The target is a bacterial ASCH domain-containing protein. Its binding site for this nanobody (VHH) spans several strands and the neighboring loops and helical segments, mixing aromatic and aliphatic side chains with charged ones.

Target sequence: MASEPPERGLLIREPYATYLVSGQKRWELRRYPTQVRGRVGIVSRRGWIGTAVLHEVLGPFTLEQLSRPEAQRLHRADPRFLHAYAKGQPLYVWVFTEPEAFETPVPLARPPGSMVWVRLREALPDRCHSPSSPSDEAATPQSPPADEWQ

Starting nanobody: AVQLQASGGGFVQPGGSLRLSCAASGFTFNANSMGWFRQAPGKEREFVSYIIVALGITYYADSVKGRFTISRDNSKNTVYLQMNSLRAEDTATYYCAKTYLKSYGSREPGADYWGQGTQVTVSS

Co-folded model of the target and the binder:
Amino acid sequence: MASEPPERGLLIREPYATYLVSGQKRWELRRYPTQVRGRVGIVSRRGWIGTAVLHEVLGPFTLEQLSRPEAQRLHRADPRFLHAYAKGQPLYVWVFTEPEAFETPVPLARPPGSMVWVRLREALPDRCHSPSSPSDEAATPQSPPADEWQ
Amino acid sequence: AVQLQASGGGFVQPGGSLRLSCAASGFTFNANSMGWFRQAPGKEREFVSYIIVALGITYYADSVKGRFTISRDNSKNTVYLQMNSLRAEDTATYYCAKTYLKSYGSREPGADYWGQGTQVTVSS
């Protein structure tokens, strides 16, 4: 595949970020859909730990549907965390493929606040920083839900 | 590369049955959704049915509900369409597709990869 670094990284909590880059997790669960597709970086408290391809979005699905064993095997979310995260709302599935884990995480300057996406070139320690990028998910939407699908 | 191979079409009398198959490769089958669309001569391609592979959750166009059943076999990376009580209006080329969420609240999926079609002809 192309060796060019991806434009943006997706912020994911551990251990789910590690599961994703290792291929143990195929389904990332989110409150909103996204129109982002293609290879993205995977970022956690460990830094930039790898990449994967955001292939498709499915859903939304109820917590009951996502608690079935066949869904559990794909998203790998702890049931208590999933319940607290969903807060009674259905969730979208972001389908990931082609995971690639780095041997050593790449350090990043951690952006302040709650973010979904980070621009990887701007987050590297030796470059000018722009801490925010357009994002598809946050407590305060940056765009209407329809735009996240387009 | 995504490859979708549809088969099982043919000629059948009204009231008859056919079973279509679609073998898939080049992507993680059980992490995705799959569907069937059809196109009659002179008409636009239309949605028939789709399935969320991992969950077994199915959706149907109103025109086929109760007569057609979509299913899958994860071990064979294959989706099926069992077509019963066939009518002349079901005559079309049937396409297997890899589907995705088109828009929030949409009853019909989008499709980004298509197989070769298989012809179904229902005539007396």

All structures and binding effects described here are computed, and none is measured. Numbering is sequential along each chain and follows no antibody scheme.

At the start, the binder's CDR2 lies against target W27, F61, Q65 and A71, its CDR3 meets target H55, E56, V57 and Y92, and its CDR1 makes a backbone hydrogen bond to target W27. Each trial edits the best design so far, called the incumbent, and is compared with it.

Trial 1 changes V to I at position 53, in CDR2, and computed binding goes up. Neither residue keeps a steady contact with the target, so the contacts do not explain the gain. The extra carbon may help shape the loop from within. The I53 variant becomes the incumbent.

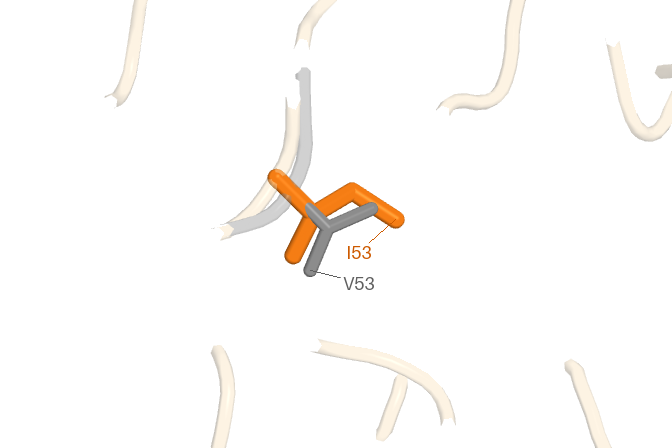
V to I at binder position 53, with the old side chain gray and the new one orange; target residues, blue in close-ups, are too distant to appear here. In every panel, a dashed line is a polar contact in that particular model; the text counts only contacts that most of the models share.

Trial 2, L to R at position 101 in CDR3, is predicted to be strongly deleterious. The leucine rests against target V57, L58 and Y92, and its backbone hydrogen-bonds to that of V57. With arginine, the model finds no reliable placement for the binder. A long, charged side chain probably suits this hydrophobic patch poorly, and L101 stays.

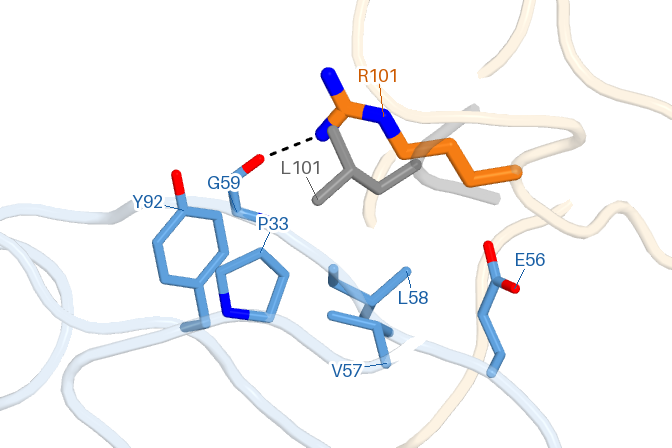
L to R at binder position 101, with target V57, L58 and Y92 among the residues shown.

Trial 3 changes Y to L at position 100, also in CDR3, and computed binding drops sharply. The tyrosine lies against target E56, whereas the leucine variant has no dependable bound structure. This particular incumbent may need the broad ring to steady CDR3, and it remains unchanged.

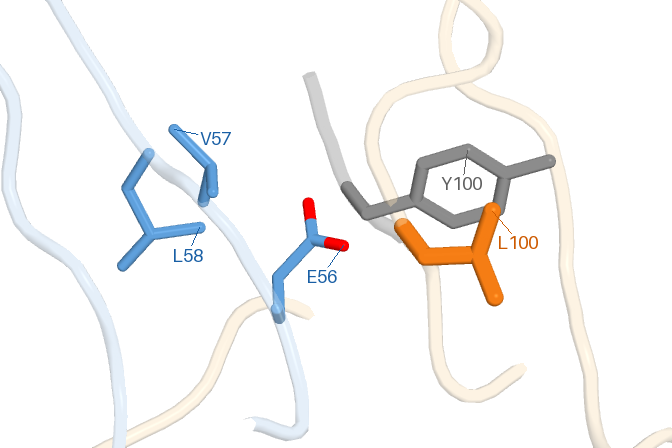
Y to L at binder position 100, beside target E56, V57 and L58.

In trial 4, T to I at position 28 in CDR1 is predicted to boost binding. Threonine only grazes target R26, while isoleucine packs against it. Arginine has a hydrocarbon stem beneath its charged tip, which plausibly offers a surface for the larger nonpolar side chain. I28 is carried forward.

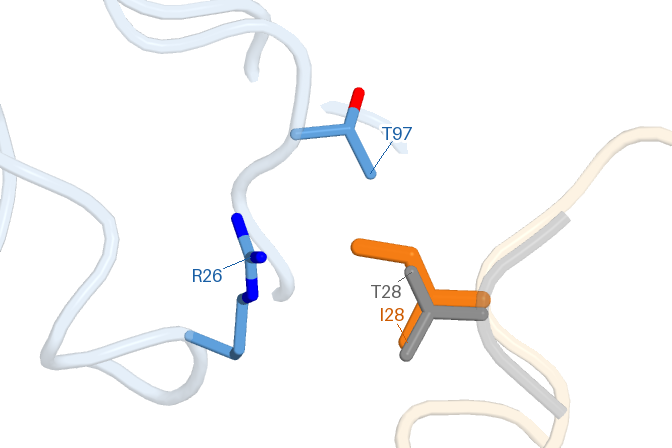
T to I at binder position 28, with target R26 and T97.

Trial 5 combines N to L at position 32 in CDR1 with L to Q at position 55 in CDR2. The variant is far less likely to bind, by the model. In the incumbent, N32 only brushes target H55, E56, L58 and V95, while L55 packs against target W27, F61 and Q65 and makes a backbone hydrogen bond to R68. The variant cannot be placed with confidence. A polar amide facing two aromatic rings is a plausible cause, but the trial does not separate the edits. Neither is kept.

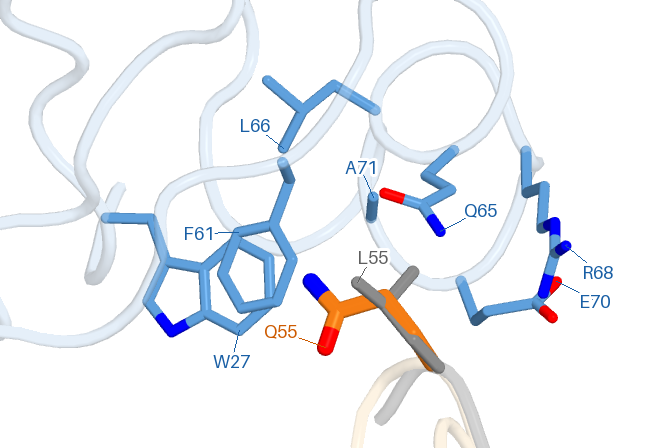
L to Q at binder position 55, with the variant laid onto the earlier design's pose near target W27, F61, Q65 and R68.

Trial 6 changes N to F at position 32, and computed binding rises. Where asparagine made only glancing contact, phenylalanine settles against target H55 and T97, probably covering strand surface that the smaller residue left open. The whole pose also shifts. Binder N30 gains a hydrogen bond to the backbone of target E70, binder A31 meets target R26, and binder I52 reaches target W27. In exchange, binder L55 and I57 leave target Q65, and binder K98 loses its hydrogen bond to target H55. The gain may therefore reflect the new pose as well as the ring. F32 joins the incumbent.

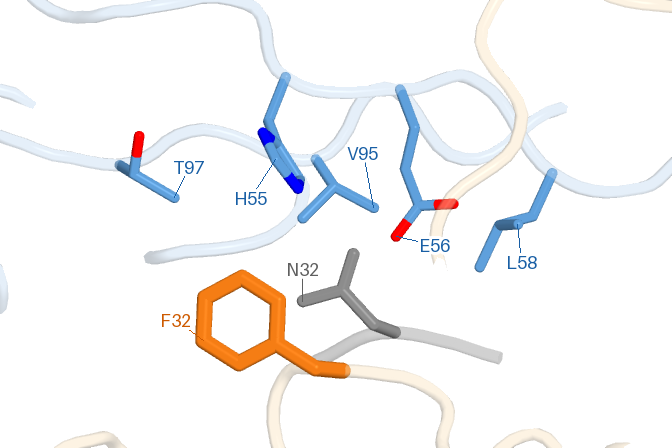
N to F at binder position 32, with target H55, E56, L58, V95 and T97.

Trial 7, Y to F at position 59 in CDR2, is predicted to be neutral. Neither ring holds a steady contact with the target, so the hydroxyl that is removed seems to have no job at the interface. The incumbent keeps Y59.

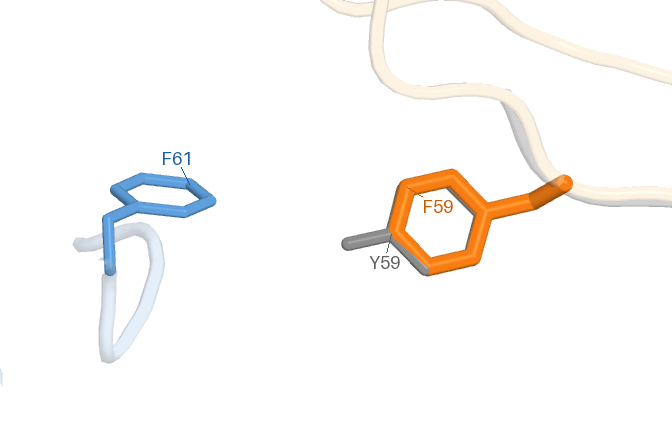
Y to F at binder position 59, with target F61.

Trial 8 pairs N to Y at position 30 in CDR1 with G to V at position 56 in CDR2. Together they are predicted to be beneficial. Position 30 trades its hydrogen bond to the backbone of target E70 for packing against the helical residues E70 and L74. The new valine leans on target R68, where glycine had no lasting contact. Elsewhere, binder L55 gains target L66, while binder A31 loses its contact with target R26 and its backbone hydrogen bond to W27. Both edits add nonpolar surface, which may explain the gain, though neither can be credited alone. Both are carried forward.

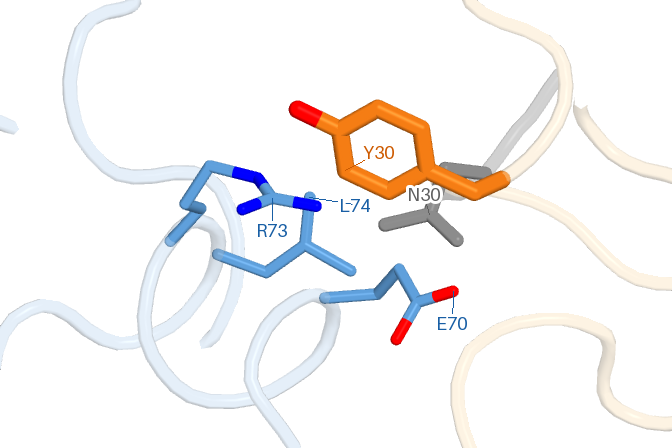
N to Y at binder position 30, with target E70, R73 and L74.

In trial 9, K to N at position 102 in CDR3 is predicted to diminish binding. K102 makes a backbone hydrogen bond to target R37, a residue that asparagine hardly reaches. Binder Y104 also loses its packing against target V57. Since the lost bond involves backbone, the side chain may act indirectly, by influencing how the loop lies. K102 stays.

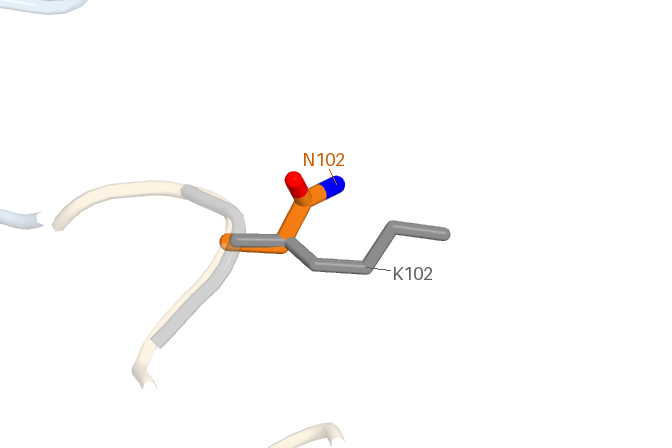
K to N at binder position 102, with no target residue near enough to be drawn.

Trial 10 changes I to D at position 28 in CDR1 and D to H at position 112 in CDR3. Computed binding goes down steeply. I28 by now only skims target R26, and aspartate forms a salt bridge with it. Position 112 switches its hydrogen bond from target H55 to E56. Binder A31 regains its backbone bond to target W27, and binder F32 gains packing against target H55 and V95. However, binder Y30 loses target E70, and binder Y100 loses target H55 and E56. The lost aromatic packing may outweigh the gains, although the two edits cannot be judged separately. A new salt bridge does not guarantee a better design, and both edits are dropped.

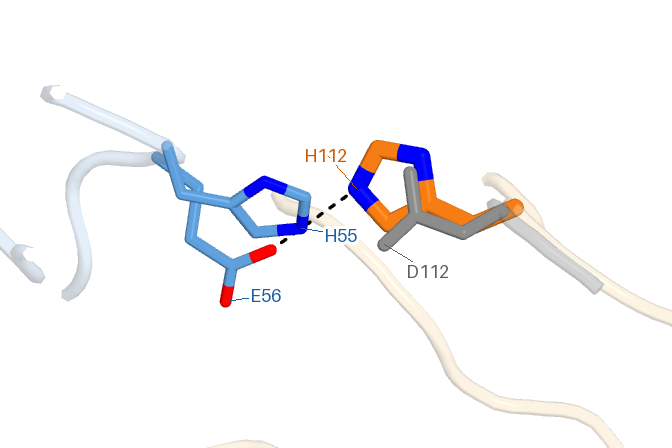
D to H at binder position 112, with the old binder laid onto the new pose beside target H55 and E56.

Trial 11, Y to H at position 104 in CDR3, leaves computed binding about level. Tyrosine lies against target P33, V57, G59 and Y92, makes a backbone hydrogen bond to Q35, and bonds to the backbone of G59. Histidine retains only the packing against P33, V57 and Y92. This suggests that a ring on that patch matters more than the hydrogen bonds. The incumbent retains Y104.

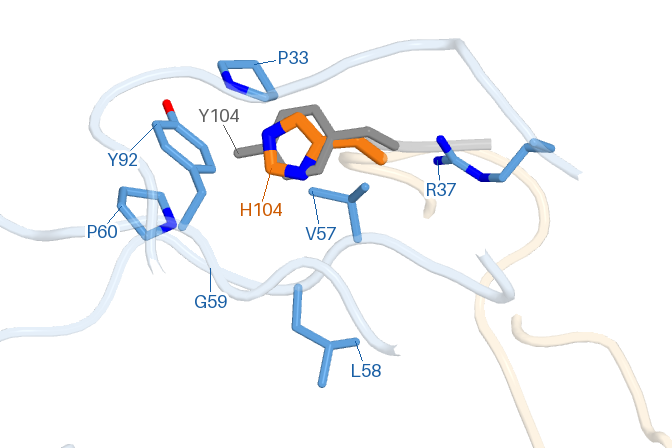
Y to H at binder position 104, with target residues including P33, V57, G59 and Y92.

With I to F at position 52 in CDR2, trial 12 gives a design much less likely to bind, by the model. Both side chains touch target W27, L58 and F61, so the visible differences lie nearby. Binder A54 loses target E70 and binder L55 loses target L66, while binder A31 gains target L74. The bulkier ring may push the rest of CDR2 out of position, which would mean that shape matters here as well as hydrophobicity. I52 stays.

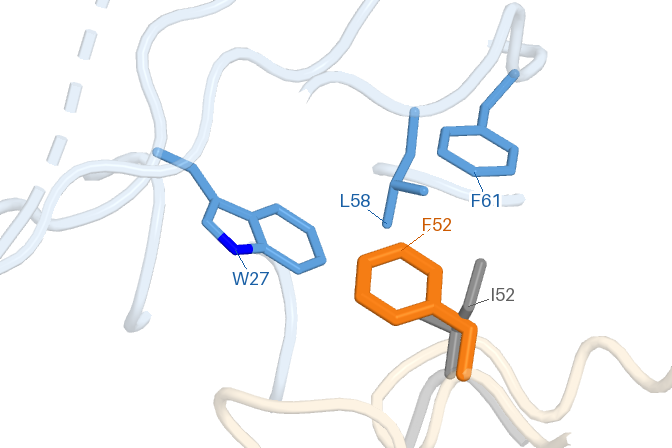
I to F at binder position 52, with target W27, L58 and F61.

Trial 13 changes S to D at position 33 in CDR1 and is predicted to diminish binding greatly. Serine sits just within reach of target E56, and with aspartate no convincing complex emerges. Repulsion between the two carboxylates is a likely reason, perhaps along with crowding. The edit is discarded.

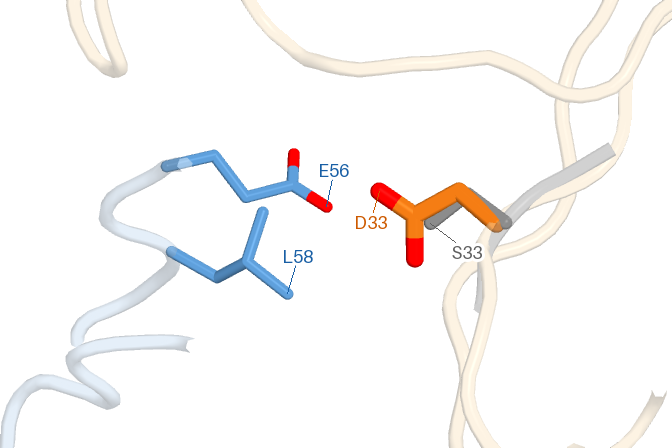
S to D at binder position 33, with the variant laid onto the earlier design's pose near target E56 and L58.

Trial 14 again changes Y to L at position 100, and this time the edit is predicted to be neutral. Leucine packs against target H55 and E56 just as tyrosine does. Binder A31, F32 and I57 also gain contacts with target L74, H55 and Q65, respectively. The same edit was very costly in trial 3, so the intervening changes in CDR1 and CDR2 may have made the pose less dependent on this ring. An edit's effect depends on the design that receives it. With no predicted advantage for leucine, Y100 remains.

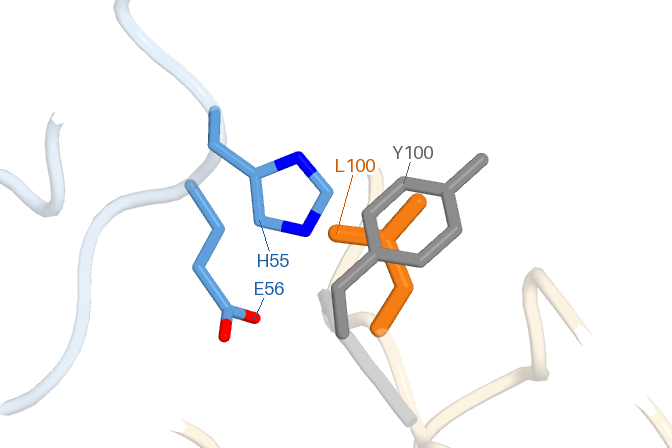
Y to L at binder position 100, with target H55 and E56.

Trial 15 combines Y to M at position 30 in CDR1 with K to Q at position 102 in CDR3, and the pair is predicted to be deleterious. Methionine keeps contact with target E70 but lets go of L74. Glutamine lacks the backbone hydrogen bond to target R37 and scarcely touches it. Binder framework residue N74 also loses its hydrogen bond to target E70, although binder A31 gains a backbone bond to target W27 and binder F32 gains packing against target H55. The change at 102 echoes trial 9, but either edit could contribute. Neither is kept.

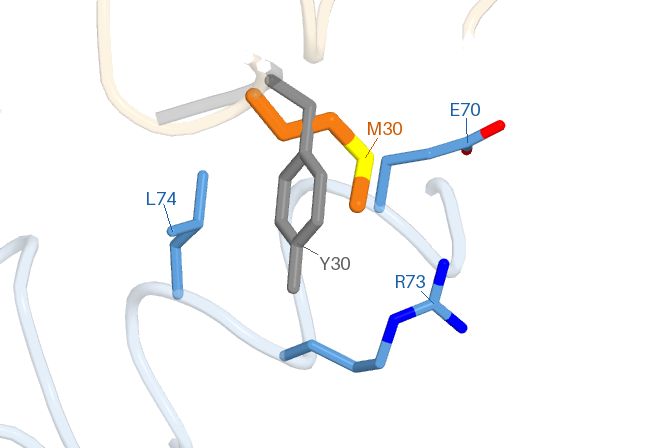
Y to M at binder position 30, with target E70, R73 and L74.

In trial 16, L to S at position 55 in CDR2 sends computed binding far down. Leucine nestles among target W27, F61 and L66, while the serine variant has no trustworthy pose. Serine is probably too small and polar for this hydrophobic cluster, a reading consistent with the glutamine variant in trial 5. L55 stays.

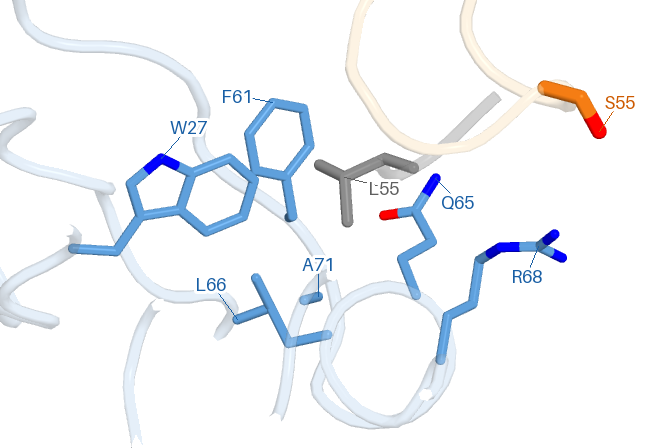
L to S at binder position 55, with the variant laid onto the earlier design's pose near target W27, F61 and L66.

The best design overall is the incumbent from trial 8, which differs from the start by I28, Y30, F32, I53 and V56. By the model, it is far more likely to bind than the starting nanobody, and its interface is predicted with confidence.

Final nanobody: AVQLQASGGGFVQPGGSLRLSCAASGFIFYAFSMGWFRQAPGKEREFVSYIIIALVITYYADSVKGRFTISRDNSKNTVYLQMNSLRAEDTATYYCAKTYLKSYGSREPGADYWGQGTQVTVSS

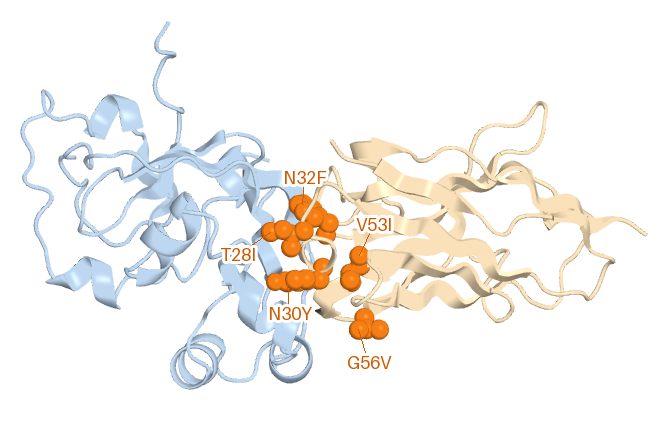
The whole final complex, with the target pale blue, the binder pale orange and the side chains that differ from the start as orange spheres.

The predictions favor a binder with well-fitted aliphatic side chains at the heart of the interface: I52 and L55 on the target cluster of W27, L58, F61 and L66, and L101 against target L58. Around these they favor rings, with F32 on target T97, Y30 on target E70 and L74 (introduced together with V56 on target R68), and Y or H at 104 on target P33, V57 and Y92. Binder position 100 covers target H55 and E56 and accepts Y or L in the final background. Lysine is preferred at 102, near target R37, and isoleucine at 28 and 53, though neither isoleucine makes a firm contact in the final complex.

The predictions disfavor polar or charged replacements for the leucines at binder positions 55 and 101, a bulky ring at 52, an acid at 33 beside target E56, an amide at 102, and the pairing of D28 with H112.